Scientist: The target is a putative 3-methyladenine DNA glycosylase from the Terrabacteria group, possibly just one domain, and the binder is a 63-residue minibinder.

Target sequence: MTVLKKSFYLKDTLDVARELLGCVLCRRINDEILRGVIVETEAYTQDDPACHAYKGITERSKVMFEDGGISYVYFIYGMHFCFNAVTEKKNHGCAVLIRALEPLDKSLKTNGPSRLCKAFSITKDLNGIDITTNKSDIWIEKGFKPDNITSAKRIGIKEGADYMRRFYIEGNKWVSKK

Starting binder: QPVDDEPPYKLKGTYEDKKGIKYNIYYDPDDPDDPIYPAQPIADPENAKYINLEELKNLKLIQ

Here is the predicted structure of the unmutated complex.
Amino acid sequence: MTVLKKSFYLKDTLDVARELLGCVLCRRINDEILRGVIVETEAYTQDDPACHAYKGITERSKVMFEDGGISYVYFIYGMHFCFNAVTEKKNHGCAVLIRALEPLDKSLKTNGPSRLCKAFSITKDLNGIDITTNKSDIWIEKGFKPDNITSAKRIGIKEGADYMRRFYIEGNKWVSKK
Amino acid sequence: QPVDDEPPYKLKGTYEDKKGIKYNIYYDPDDPDDPIYPAQPIADPENAKYINLEELKNLKLIQ
Repeated sequence: MTVLKKSFYLKDTLDVARELLGCVLCRRINDEILRGVIVETEAYTQDDPACHAYKGITERSKVMFEDGGISYVYFIYGMHFCFNAVTEKKNHGCAVLIRALEPLDKSLKTNGPSRLCKAFSITKDLNGIDITTNKSDIWIEKGFKPDNITSAKRIGIKEGADYMRRFYIEGNKWVSKK
Repeated sequence: QPVDDEPPYKLKGTYEDKKGIKYNIYYDPDDPDDPIYPAQPIADPENAKYINLEELKNLKLIQ
């Protein structure tokens, strides 16, 4: 299985968000690897008022300004971890939020950004990790290219709510909201 | 990046460990049999973690 290399993440953020659909998120926990097909993503660019990087570099957002190919994991309201892949080159605060997975282990509940982090044991400890190598405890592998992708409004944001920057595999039952 | 209605979790209660550290413990009402609970230290919310049922039993419910 082919790990997505840094060059994949240095592309345009909306392209990365679409192209991550069908790829496989891999999470190493001790001697086991959990796998899930990415079925729902959201794109965030620095010029977007819904992006954490919109107001520039902060202690929280500084990870987003590194070269793409690292994780950005943050904690928000209501016990909610969110996992993002940082995109584009250094000094461009951009990322793709992974919102849902179709898990290989069907007993896992991964139909939402908070649920997938809980199921894959993703916490702040995985913030700023190189995801371009399977030597890490989290990375993404090339998968299949879906035939039908839907663009939709993003969920749970205040400003920029009309932007069609949420992407998901049409018909997939693990998508968090249709 | 969401500020949203997305988290499924509701507060289960406030608990304290033997060192006196206080946690808000949560559960998913749509999956009540899930034995893994989000736990947020009140004094350091960004160091939230997941705990299992055995770990929860070692905490003292205070609210």

What is the site like?

Colleague: It includes the target's aromatic Y44, Y74, F75 and F81, loops around H80 and G156, and a helix bearing positively charged R115 and K118. All structures and binding outcomes here are computed, not measured.

Scientist: The first round is D31E/P38V/A48L/Y50E. Binder D31 touches target K109, P38 meets target M79 and K118, and A48 meets target F75, M79 and F81. Binder Y50 lies against the target's C117, K118, S121 and T123. Is binding preserved?

Colleague: No, predicted binding is greatly reduced, with no reliable placement of the binder. Exchanging a packed ring for a charge may be costly, but the other changes could matter too.

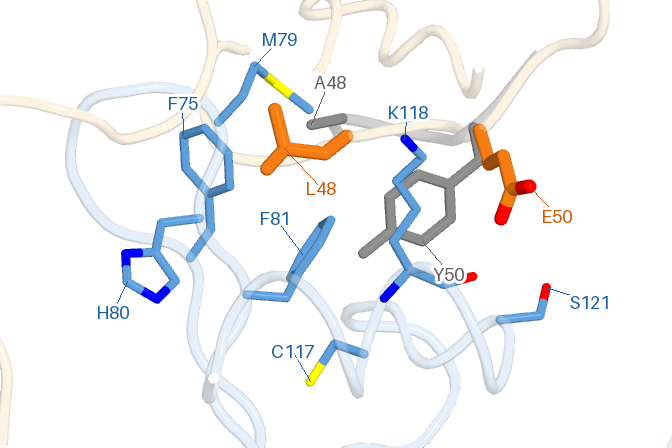
Y50E and A48L overlaid on the earlier pose near target F75, F81 and K118, with old side chains gray, new ones orange and target residues blue. Throughout, dashed lines are the polar contacts of just the one model drawn; a bond that most other predictions lack is treated as absent in the text.

Scientist: Next is P2M/D4L/P45L/Y50V. Binder P2 rests on target L97 and G156, D4 hydrogen-bonds to G156 backbone to backbone, and P45 grazes target F75. Y50 is as before. Is affinity enhanced?

Colleague: No, predicted affinity is diminished, and the pose is uncertain. Replacing two prolines may loosen the loops, while valine has less reach than tyrosine.

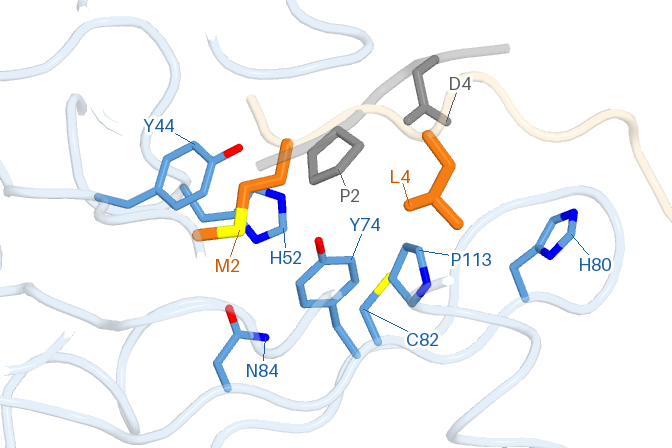
P2M and D4L near target Y44, Y74 and H80.

Scientist: What is the impact of Q40Y/Y50T? Binder Q40 sits against target F75, and Y50 against the K118 helix.

Colleague: Predicted binding strength decreases sharply, leaving no trustworthy pose. Threonine may be too short to fill Y50's space, or the added ring may crowd target F75.

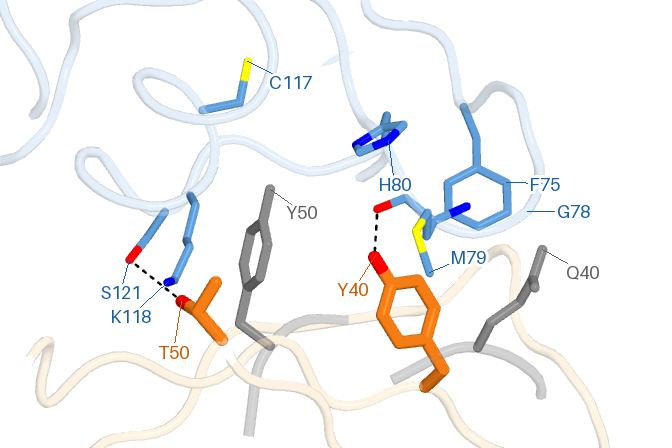
Y50T and Q40Y near target F75, M79 and K118.

Scientist: In D28G/D34E, binder D28 starts with a salt bridge to target R115, and D34 with one to target K118. Tighter, looser or the same?

Colleague: Much looser in the prediction, with no dependable pose. Glycine removes one carboxylate and glutamate moves the other, which plausibly upsets charge pairing along this basic helix.

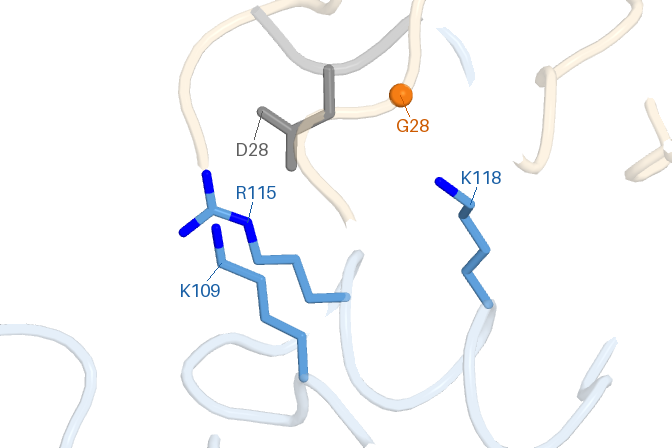
D28G overlaid on the earlier pose, with target K109, R115 and K118.

Scientist: P2E/Y50L replaces the binder proline on target L97 and G156, and the tyrosine that also hydrogen-bonds to the backbone of target K118 and I122. True or false: binding changes very little.

Colleague: True, as modelled, so the starting design stays. Binder E2 only brushes the target's G156 loop, while L50 packs against target F81, K118, S121 and T123. Leucine apparently offers enough nonpolar bulk to manage without those hydrogen bonds.

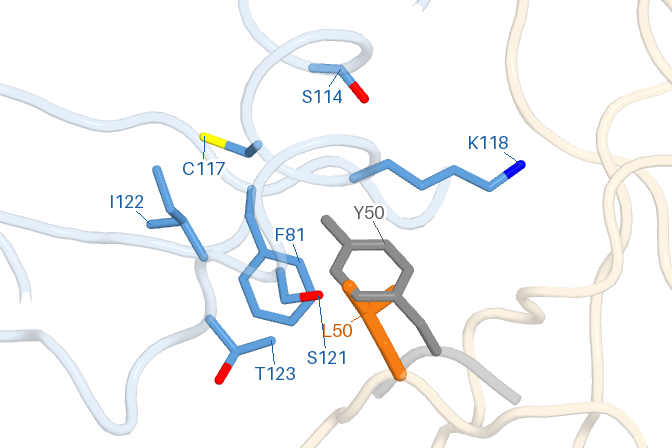
Y50L among target F81, K118, S121 and T123.

Scientist: Now P2E/E6P/Y9F/Y15W. Binder P2 is as before, E6 grazes target H80, and Y15 has no lasting contact. Y9 hydrogen-bonds to target S114 and packs against it and K118. Is binding preserved?

Colleague: Yes, predicted binding is essentially preserved, and nothing is carried forward. Binder E2 meets target I157, while P6 and W15 make no lasting contact. F9 packs against target S114, R115 and K118, suggesting that the ring can serve without its hydroxyl.

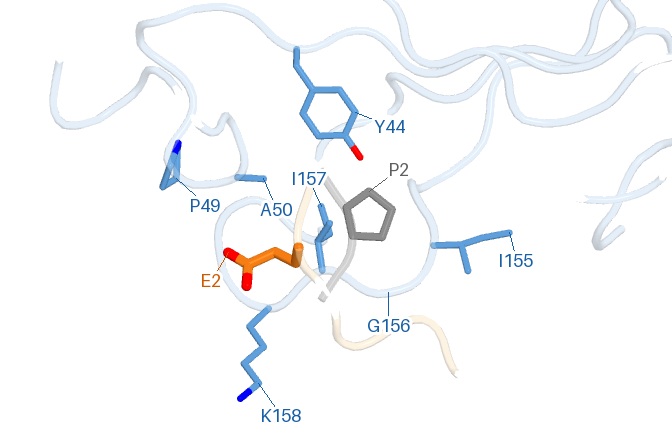
P2E beside target G156, I157 and K158.

Scientist: P2I/A48V changes the binder proline on target L97 and G156, and the alanine on target F75, M79 and F81. Does affinity beat the best design so far?

Colleague: Yes, predicted affinity is enhanced, and both changes are kept. Binder I2 packs on target G156 and forms a backbone hydrogen bond with it, while V48 touches target F75 and F81. Isoleucine supplies the backbone NH that proline lacks, and valine adds nonpolar surface against the rings. Either could help.

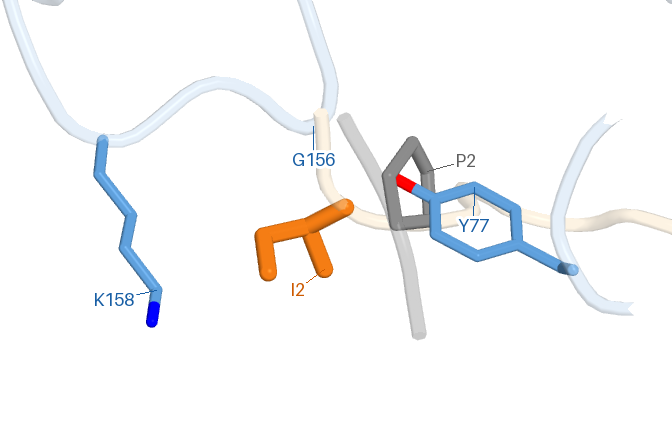
P2I near target Y77, G156 and K158, with the old binder overlaid on the new pose.

Scientist: What does Y26W/I36L/E46N do to binding? Binder Y26 leans on target M79, I36 on target K118, and E46 on target F75.

Colleague: Predicted binding strength falls steeply, and the binder finds no convincing position. Tryptophan may be too bulky beside target M79, though the reshaped side chain at 36 or the lost charge at 46 could contribute.

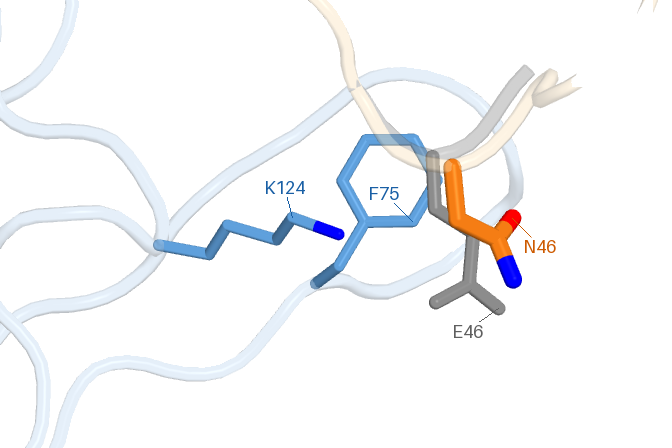
E46N near target F75 and K124.

Scientist: Your verdict on K12L/K19D/Y26D? Neither binder lysine has a lasting target contact, and Y26 leans on target M79.

Colleague: Much tighter, by prediction, and all three are kept. The pose shifts, and binder D26 hydrogen-bonds to target H80 while still touching M79. L12 and D19 remain off the interface. The new bond may help, as may a more negative binder facing a basic site, but the effects aren't separated.

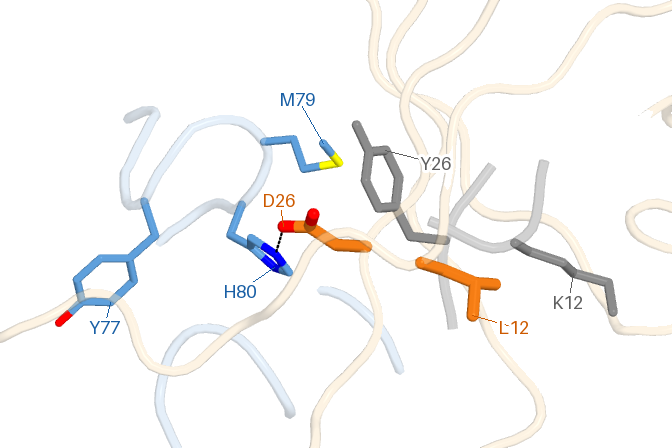
Y26D and K12L, with target Y77, M79 and H80.

Scientist: D5E/D30E/D34E lengthens three acids. Binder D5 hydrogen-bonds to target Y77 and touches G156, D30 grazes target R115, and D34 pairs with target K118. True or false: binding changes very little.

Colleague: False; predicted binding deteriorates. Binder E30 gains a salt bridge to target R115, but E5 loses target Y77 and E34 barely reaches target K118. The salt bridge from binder D31 to target K109 also goes. Matching charge seems insufficient without the right reach.

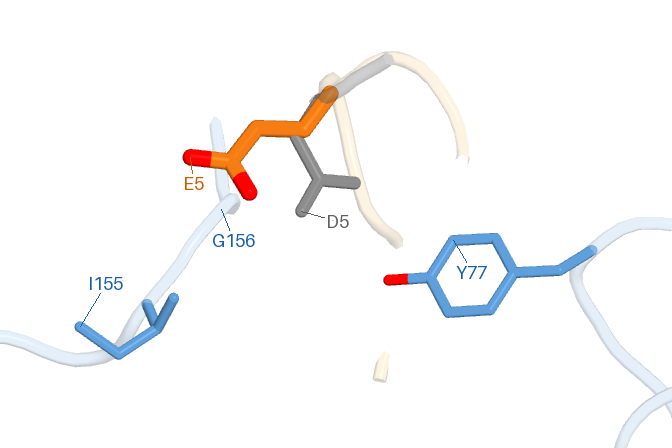
D5E near target Y77, I155 and G156.

Scientist: Next is D4Q/Y9N. Binder D4 bonds to target G156 through its backbone and touches K158. Y9 lies against target Y77, H80 and S114, hydrogen-bonding to the serine. Is binding preserved?

Colleague: No, it's predicted to be far weaker, without a credible pose. Phenylalanine was tolerated at binder position 9, so losing the ring is a reasonable suspect, although D4Q also removes a charge near target K158.

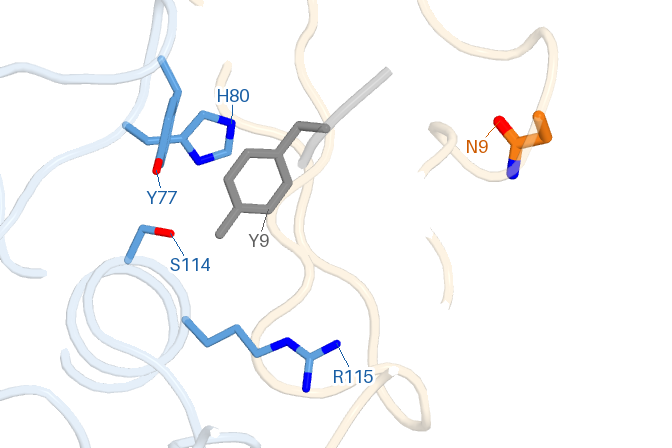
Y9N overlaid on the earlier pose, with target Y77, H80 and S114.

Scientist: Consider D5E/D31N/N47D/N58D. Binder D5 contacts target Y77 and G156, D31 has its salt bridge to target K109, and neither asparagine steadily touches the target. Is affinity enhanced?

Colleague: Yes, predicted affinity is enhanced, making this the best design so far. Binder E5 forms a salt bridge with target R99 and packs against M79 and I155. N31 still touches target K109, D47 skims target K124, and D58 has no lasting contact. Glutamate's reach may help, but the earlier D5E variant lacked this bridge and fared worse, so context appears to matter.

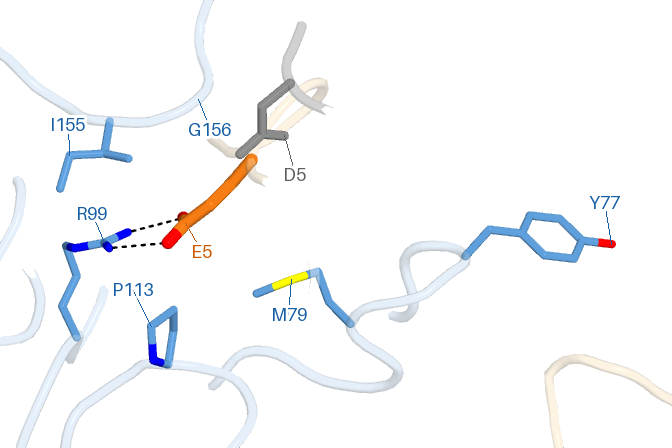
D5E among target M79, R99 and I155.

Scientist: What is the impact of Q1N/D4L/P8Y/D28E? Binder Q1 sits among target Y44, H52 and Y74, with hydrogen bonds to Y44, A50, H52 and N84. Binder D4 bonds to target G156, P8 rests on target S114 and R115, and D28 pairs with R115.

Colleague: Predicted binding strength drops heavily, and no pose is reliable. Asparagine may be too short for Q1's network, but several contact points change at once.

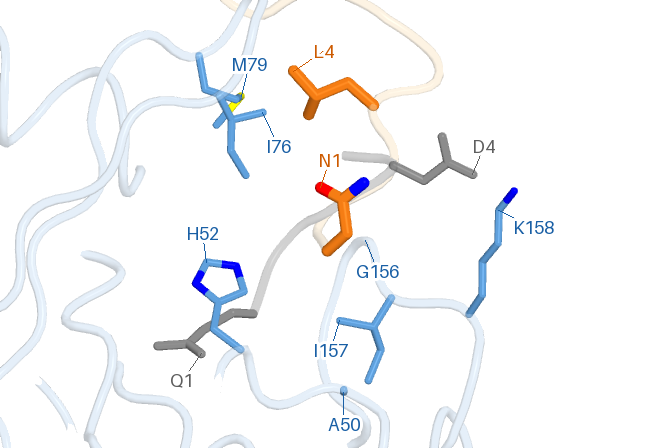
Q1N and D4L overlaid on the earlier pose, near target A50, H52 and G156.

Scientist: Q1R/V48A replaces that same binder glutamine, along with the valine on target F75, H80 and F81. Tighter, looser or the same?

Colleague: Much looser, as computed. Binder R1 retains only packing on target H52, and A48 touches target F75 and F81 but loses H80. Arginine probably fits the hydrogen-bond network poorly, and the smaller alanine may add to the loss.

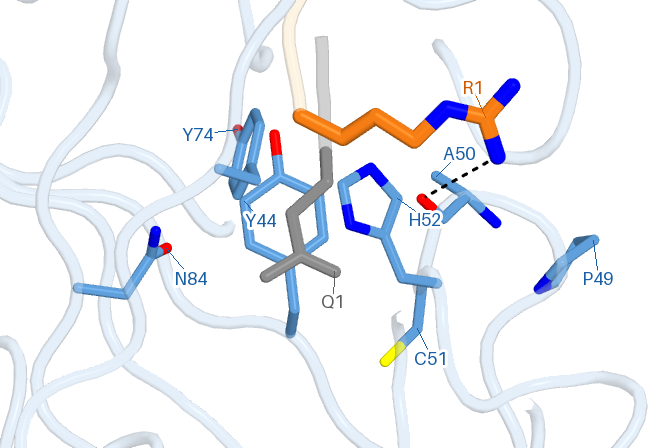
Q1R near target Y44, H52, Y74 and N84.

Scientist: Now D4N/P8H/I36V. Binder D4 bonds to target G156, P8 rests on target S114 and R115, and I36 packs on target K118 and bonds to it through its backbone. True or false: binding changes very little.

Colleague: False; predicted binding deteriorates greatly. Binder N4 and V36 keep the old contacts. H8 hydrogen-bonds to target S114 but leaves R115, and binder Y9 loses a bond to S114. These small shifts don't readily explain so large a drop.

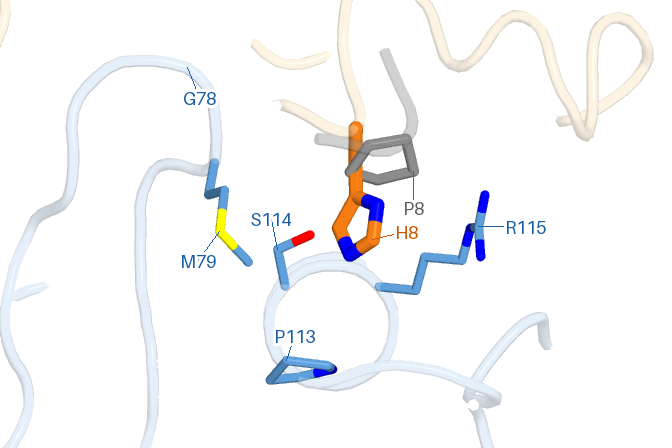
P8H near target P113, S114 and R115.

Scientist: In P7M/N31S/E46L/D47G, binder P7 starts on target G78, N31 on target K109 and E46 on target F75, with D47 skimming target K124. Is binding preserved?

Colleague: No, the prediction is greatly reduced binding. The new residues keep the same partners, but binder E6 takes over target R99 and I155 from E5, and P8 leaves target S114. Losing proline's stiffness may rearrange that loop, and two negative charges disappear as well.

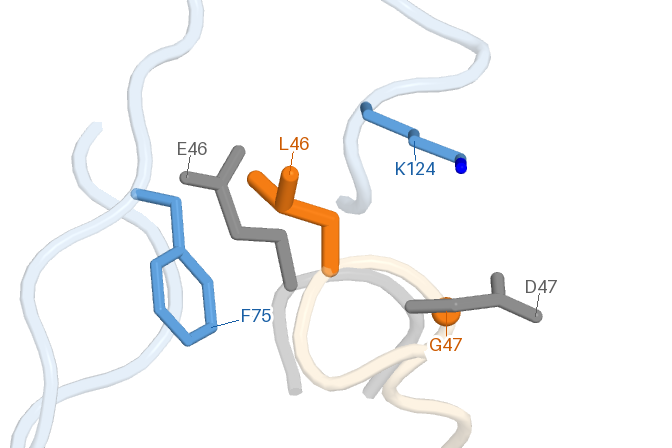
E46L and D47G near target F75 and K124.

Scientist: Take D26Y/V48A/Y50F. Binder D26 hydrogen-bonds to target H80, V48 sits on target F75, H80 and F81, and Y50 lies against target C117, K118, S121 and T123. Is affinity enhanced?

Colleague: No, predicted affinity is greatly diminished. Binder Y26 packs on target M79 without the H80 bond, and A48 trades target H80 for M79. F50 keeps its neighbors and adds target F81. Lost contact with H80 is a plausible cause, though no change is isolated.

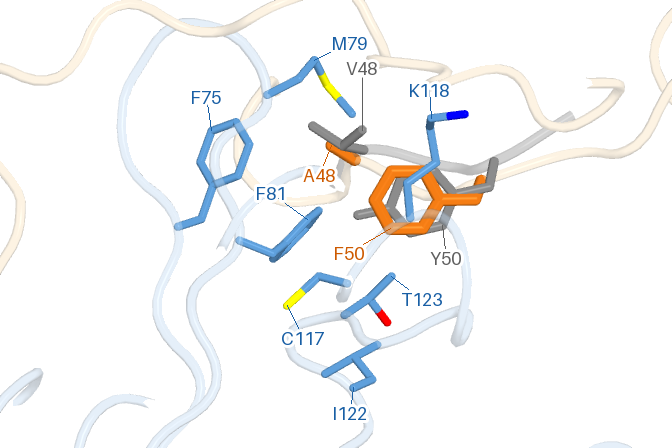
Y50F and V48A near target F75, F81, C117 and K118.

Scientist: Which design is best overall?

Colleague: The one combining P2I/A48V, K12L/K19D/Y26D and D5E/D31N/N47D/N58D. Its modelled interface is confident, and its predicted binding is far better than at the start.

Final binder: QIVDEEPPYKLLGTYEDKDGIKYNIDYDPDNPDDPIYPAQPIADPEDVKYINLEELKDLKLIQ

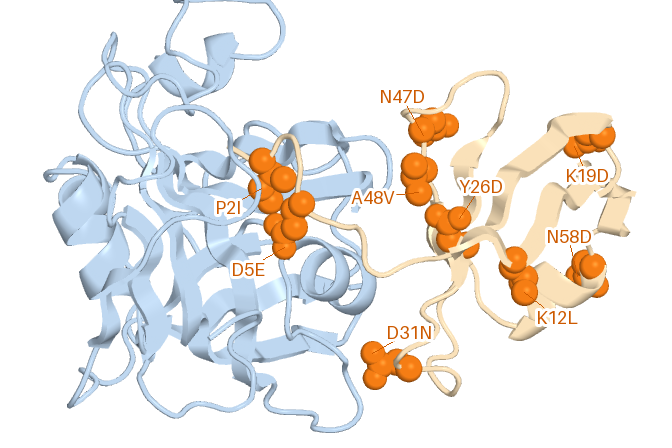
The whole final complex, with the target pale blue, the binder pale orange and side chains that differ from the start as orange spheres.

Scientist: What does this target want from a binder?

Colleague: The changes came in groups, so individual preferences are inferences. The predictions favor glutamine at binder position 1, bonding near target H52 and N84, then nonpolar I2 and a backbone that pairs with target G156. They favor well-placed acids on the binder: E5 for target R99, D26 for H80, D28 and D30 for R115, and D34 for K118.

They also favor an aromatic ring at binder position 9 by target S114, valine at 48 against target F75 and F81, and a large hydrophobic side chain such as tyrosine or leucine at 50. They argue against short or charged residues at 50, lengthening D34, and replacing binder Q1, D4, P7, P8 or I36.